Client: The target is bacterial thymidine kinase: MAKLYFRHGTVGSAKTLNLLAVAHNYERQGKKIVVIKPGFDDRYGEKDVASRAGLTREAHMVIGDGGRIEIEDFEGVHCVLVDEVQFFHPQHIDQLRDVVDQKRVPVICYGLRSDFRTRLFPGSRRLLELADSIEEVKTTCHQCNSKAIFNLKSIGGVAYLDGPSQQVGGDESFQPVCSVHFTEQLSLESYEELGGRSGTSDSQREQDMELA

The starting nanobody, numbered sequentially along its chain, is: EVQLVESGGGLVQPGGSLRLSCAASGRTFILLNMAWYRQAPGKGRELVAGINTSGSTKYADSVKGRFTISRDNAKNTLYLQMNSLRPEDTAVYYCAALPRLIGQNRPPFSIRPLYWGQGTLVTVSS

Consultant: All structures and binding effects here come from a computer model's assessment of the interface, not from measurement.

Client: What does L32F do in the nanobody's CDR1?

Consultant: Predicted binding is about the same. Leucine and phenylalanine both rest against the target's H60, and although binder L114 picks up a contact with target T56, there is no clear net gain. The starting sequence remains the baseline.

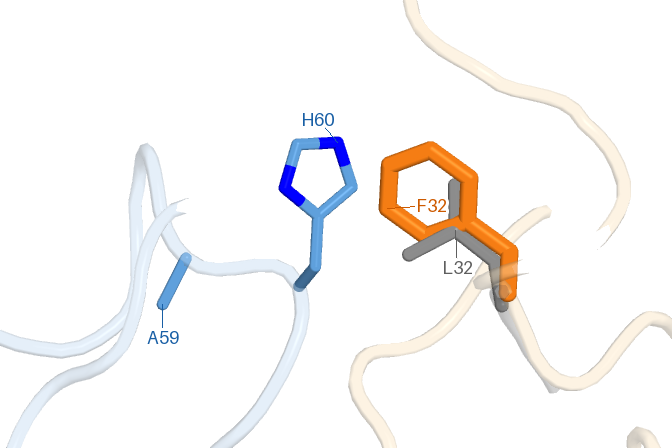
L32F is shown with the old side chain in gray, the new one in orange, and target A59 and H60 in blue. Throughout, dashed lines are the polar contacts of just the one model drawn; the text counts only contacts that most of the models share.

Client: What about R27T in CDR1 with R100F in CDR3?

Consultant: The pair is predicted to impair binding severely. In the baseline, R27 hydrogen-bonds to the backbone of target G30, while R100 pairs its backbone with target H60 and V62 and forms a salt bridge with D73. The mutant cannot be placed reliably. Phenylalanine cannot supply that salt bridge, and threonine may be too short to reach G30, so either could be responsible.

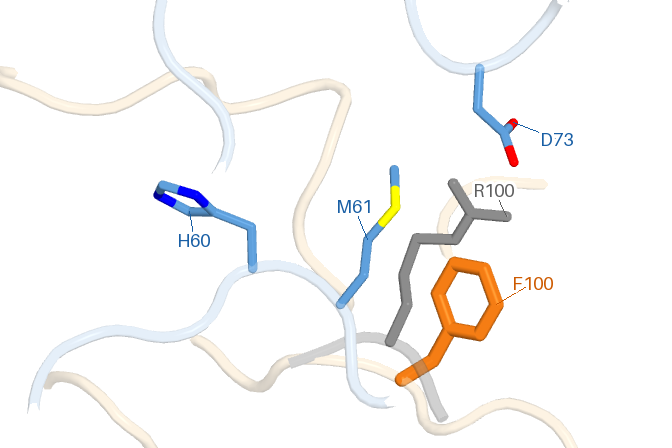
R100F is laid onto the earlier pose beside target H60, M61 and D73.

Client: And L101K, in CDR3?

Consultant: This is a far poorer predicted binder. L101 lies against target V62, and with lysine there is no dependable bound arrangement. A charged side chain probably suits this hydrophobic contact badly.

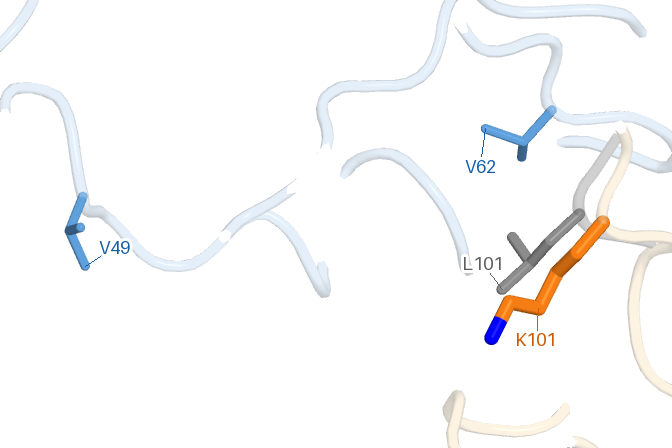
L101K appears with target V49 and V62.

Client: How do T28H in CDR1 and I102L in CDR3 fare?

Consultant: The modelled interface deteriorates sharply. T28 normally touches target H60, and I102 fits against target M61 and I63 while its backbone bonds to V62 and G64. The mutant's position is uncertain. Leucine's different branching may spoil that fit, or the histidine may crowd H60, but the two effects cannot be separated.

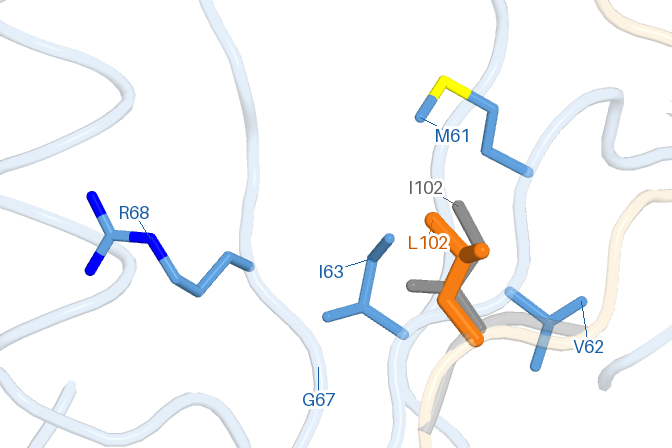
I102L is shown among target M61, V62, I63, G67 and R68.

Client: What happens with L101G?

Consultant: The predicted effect is strongly negative, with no convincing complex. Glycine removes the side chain that meets target V62 and makes the loop more flexible. Taken with the lysine result, this suggests that the position needs nonpolar bulk, and that merely avoiding charge is not enough.

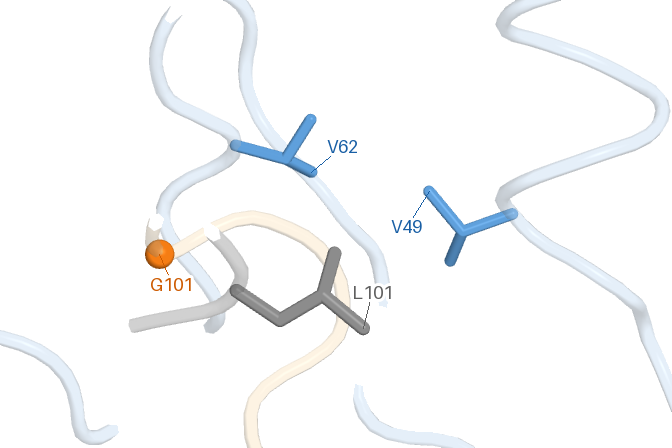
L101G is overlaid on the earlier pose with target V49 and V62.

Client: Suppose CDR3 takes L101I, I111V and R112D together?

Consultant: Predicted binding is essentially unchanged, so the baseline stays. Isoleucine keeps the contact with target V62, consistent with a need for a hydrophobic side chain. Binder positions 111 and 112 have no consistent partner beforehand, and afterwards only graze target D48 and S51, respectively. Binder Q104 adds a hydrogen bond to the backbone of target F40, without an overall advantage.

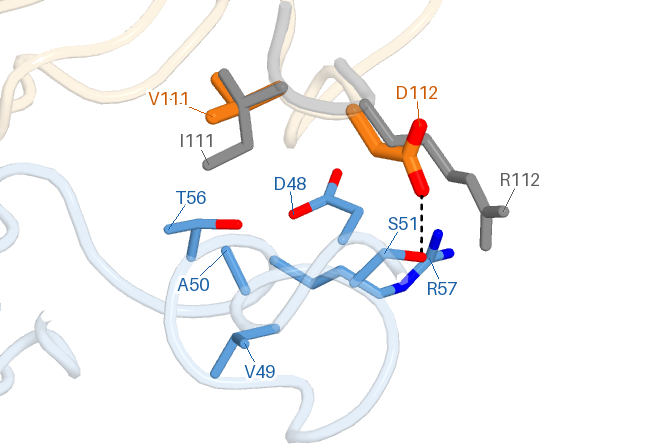
R112D and I111V appear with target D48, V49, A50, S51, T56 and R57.

Client: What about L114A, near the end of CDR3?

Consultant: It is predicted to improve binding. Leucine only brushes target A59, whereas alanine sits against R57. Binder P99 also gains contact with target A59, and binder Q104 with target G39. The smaller side chain may let the loop settle closer. L114A joins the baseline.

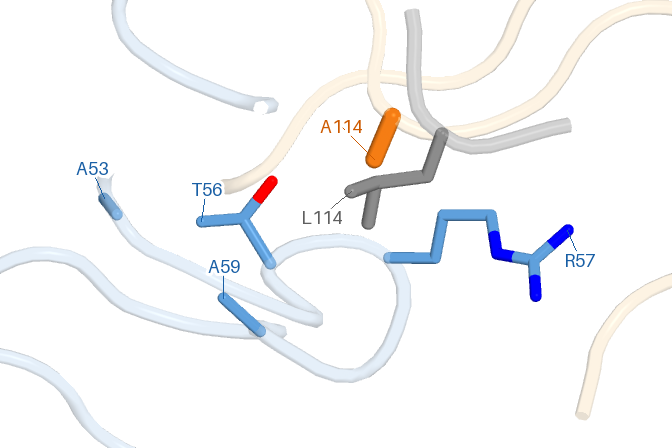
L114A is shown with target A53, T56, R57 and A59.

Client: What comes of R100L, I102N and Q104W in the same loop?

Consultant: They are predicted to diminish binding greatly, leaving no trustworthy placement. Leucine cannot replace the salt bridge to target D73, asparagine puts a polar group where isoleucine meets target M61 and I63, and tryptophan adds bulk where glutamine touches target G39 and G64. Any of these could contribute.

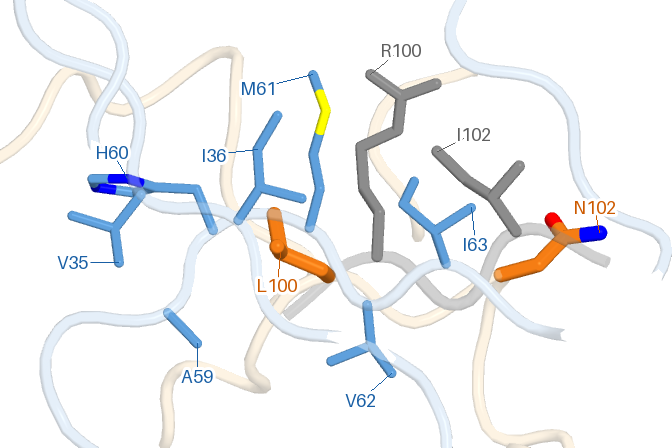
I102N and R100L are laid onto the earlier pose near target H60, M61, V62 and I63.

Client: And L101I with G103D and Q104N?

Consultant: The modelled interface deteriorates. D103 leans on target G64, where glycine only skims the G64 to G67 loop, but the shorter N104 lacks glutamine's contacts with target G39 and G64. I101 now scarcely reaches target V62, and binder I102 loses target M61. The whole segment seems less well seated, though no single mutation can be blamed.

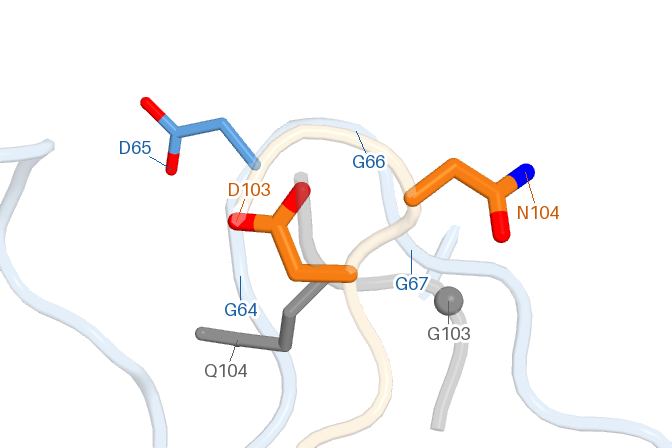
Q104N and G103D appear with target G64 to G67, with the old binder laid onto the new pose.

Client: How about G103Q and R106K, both in CDR3?

Consultant: This design is a better predicted binder and becomes the baseline. Q103 lies against target G64 and D65, while K106 gives up arginine's salt bridge to target D42 and only grazes D48. The nanobody shifts: its I102 reaches target G67, and its Q104 trades target G39 and G64 for G66 and a backbone hydrogen bond with D65. Binder R27 loses its packing against target G30. Closer pairing with the glycine-rich target loop plausibly outweighs the losses.

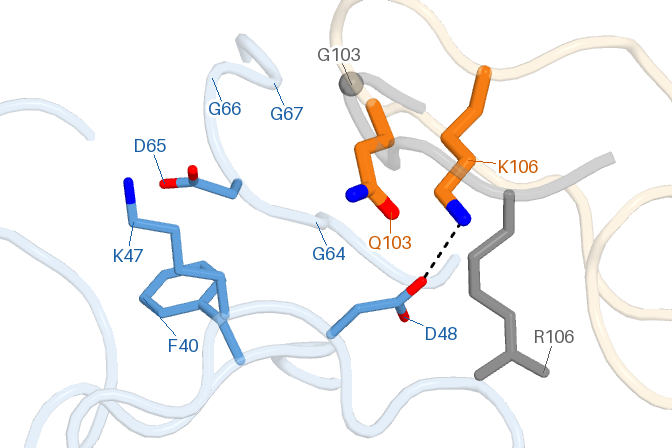
G103Q and R106K are shown with target F40, K47, D48 and G64 to G67.

Client: What do L31N in CDR1 and R112L in CDR3 do?

Consultant: Their predicted effect is heavily negative. In the current baseline, L31 rests on target K32 and H60, and R112 on target S51 and A53. No reliable complex emerges for the mutant. Losing hydrophobic contact at 31, or the long charged side chain at 112, could explain it.

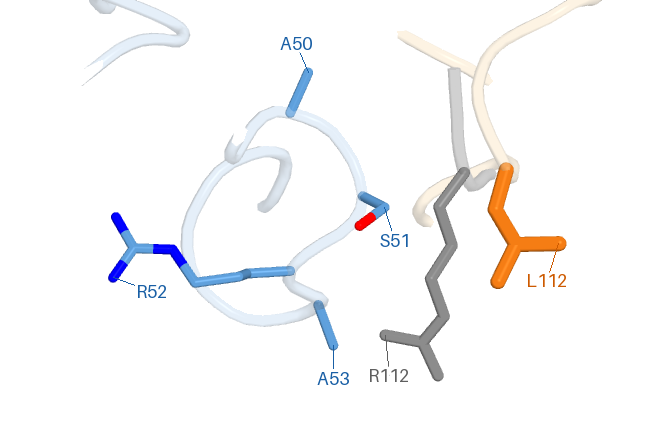
R112L is overlaid on the earlier pose beside target A50, S51, R52 and A53.

Client: What if Q103G is made alone?

Consultant: It is predicted to impair binding. Glutamine's contacts with target G64 and D65 give way to a light touch on that loop. Binder I102 loses target G67, and binder Q104 returns to target G64, losing G66 and the backbone bond to D65. Since K106 is retained, this isolates a benefit of Q103, which may hold its neighbors in register. Q103 stays.

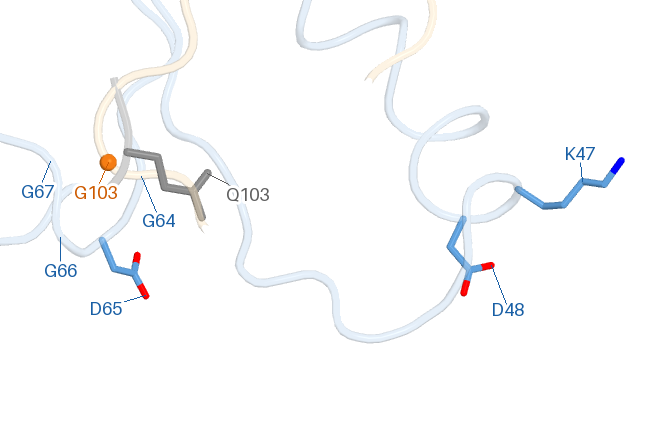
Q103G appears with target K47, D48 and G64 to G67.

Client: How does L32F behave on this baseline?

Consultant: The predicted effect is neutral. Either side chain contacts target H60, so the aromatic ring seems to offer little by itself, and the baseline keeps leucine.

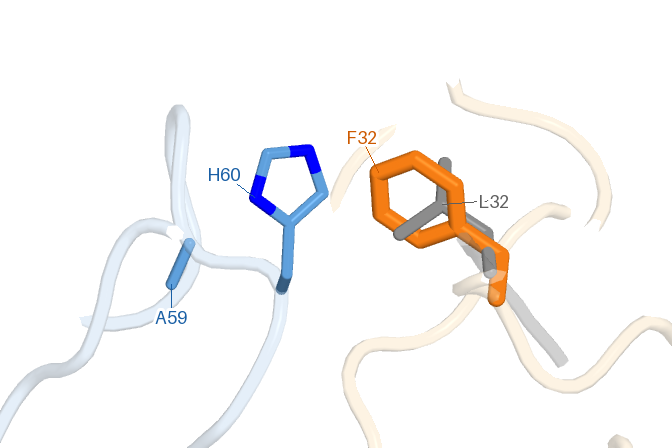
L32F is shown beside target A59 and H60.

Client: And I30D and L32F in CDR1, with K106N in CDR3?

Consultant: The combination is predicted to boost binding greatly, and all three enter the baseline. I30 has no stable partner, but D30 forms a salt bridge with target K32. F32 stays on target H60, and N106 drops lysine's faint contact with target D48. The nanobody shifts, so that its R27 packs against target G30 again and its A114 and Y115 meet target E58, while its P99 leaves target T56, H60 and V62. The new charge pair is an appealing explanation, but this design does not isolate it.

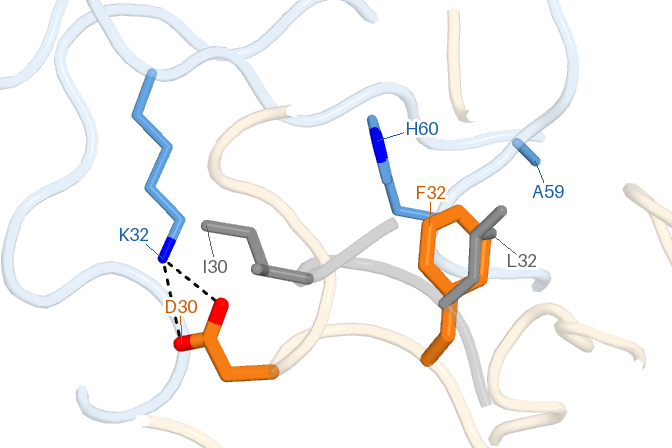
L32F and I30D appear with target K32, A59 and H60.

Client: What about D30I with Q104D?

Consultant: That gives a poorer predicted binder. The salt bridge to target K32 disappears, and binder L31 loses its contact with that lysine too. Binder A114 leaves target E58, although binder P99 gains target T56 and V62, and binder I111 gains T56. D104 preserves the backbone bond to target D65 and the contact with G66. This points toward the lost salt bridge, though placing an acid near D65 could also cost something.

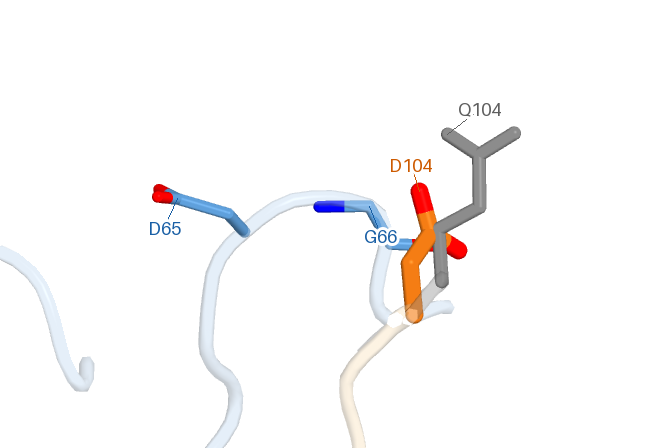
Q104D is shown with target D65 and G66.

Client: What follows from L101W, I102G and Y115F in CDR3?

Consultant: The modelled interface deteriorates drastically, and the binding geometry is unresolved. Tryptophan may be too large for leucine's place against target V62, glycine removes the side chain that meets target M61 and I63, and phenylalanine lacks the hydroxyl of the tyrosine beside target E58. Their individual shares are unknown, and none is kept.

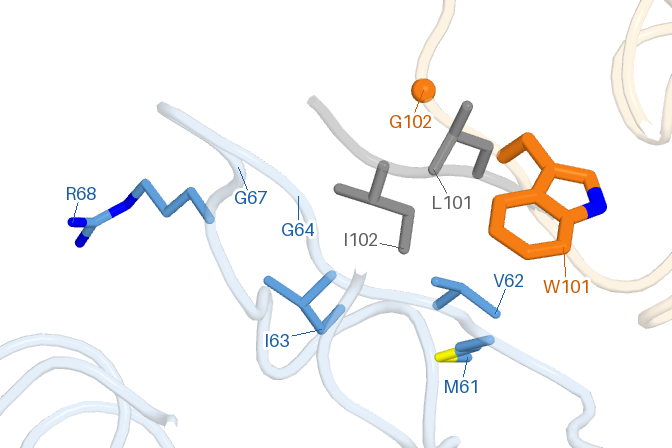
I102G and L101W are laid onto the earlier pose with target M61 to G64, G67 and R68.

Client: Which design comes out best overall?

Consultant: The one carrying I30D, L32F, G103Q, R106N and L114A, a far better predicted binder than the start, with a confidently modelled interface: EVQLVESGGGLVQPGGSLRLSCAASGRTFDLFNMAWYRQAPGKGRELVAGINTSGSTKYADSVKGRFTISRDNAKNTLYLQMNSLRPEDTAVYYCAALPRLIQQNNPPFSIRPAYWGQGTLVTVSS

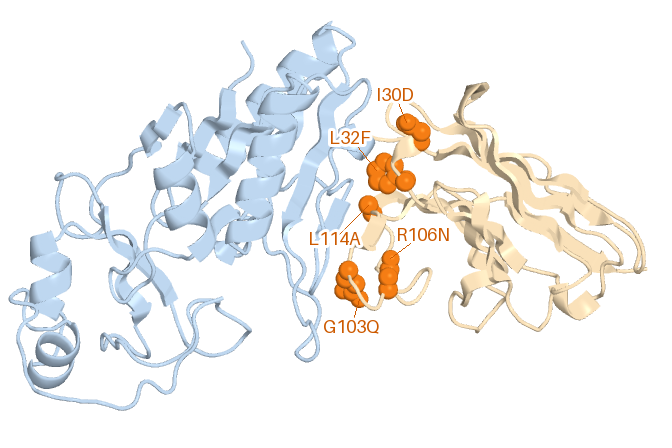
The whole final complex shows the target in pale blue and the binder in pale orange, with side chains that differ from the start as orange spheres.

Client: So what does this target want from a binder?

Consultant: The predictions favor a CDR3 that pairs its backbone with the target's H60 to D65 stretch. Along it, they favor R100 for its charge opposite target D73, a medium hydrophobic residue at 101 against target V62, I102 against target M61 and I63, and glutamine over glycine at 103, which appears to help Q104 bond with target D65. Further on, a small alanine is preferred to leucine at 114, lying with Y115 against target E58, while R112 pairs with target E46.

In CDR1, they favor an acid at 30 facing target K32, with R27 reaching target G30 and T28, L31 and a hydrophobic residue at 32 gathered around target H60. The clearest things to avoid are lysine or glycine at 101. Designs replacing R100, I102 or L31 are also far poorer predicted binders, though each carries other mutations, so the case for keeping those residues is less direct.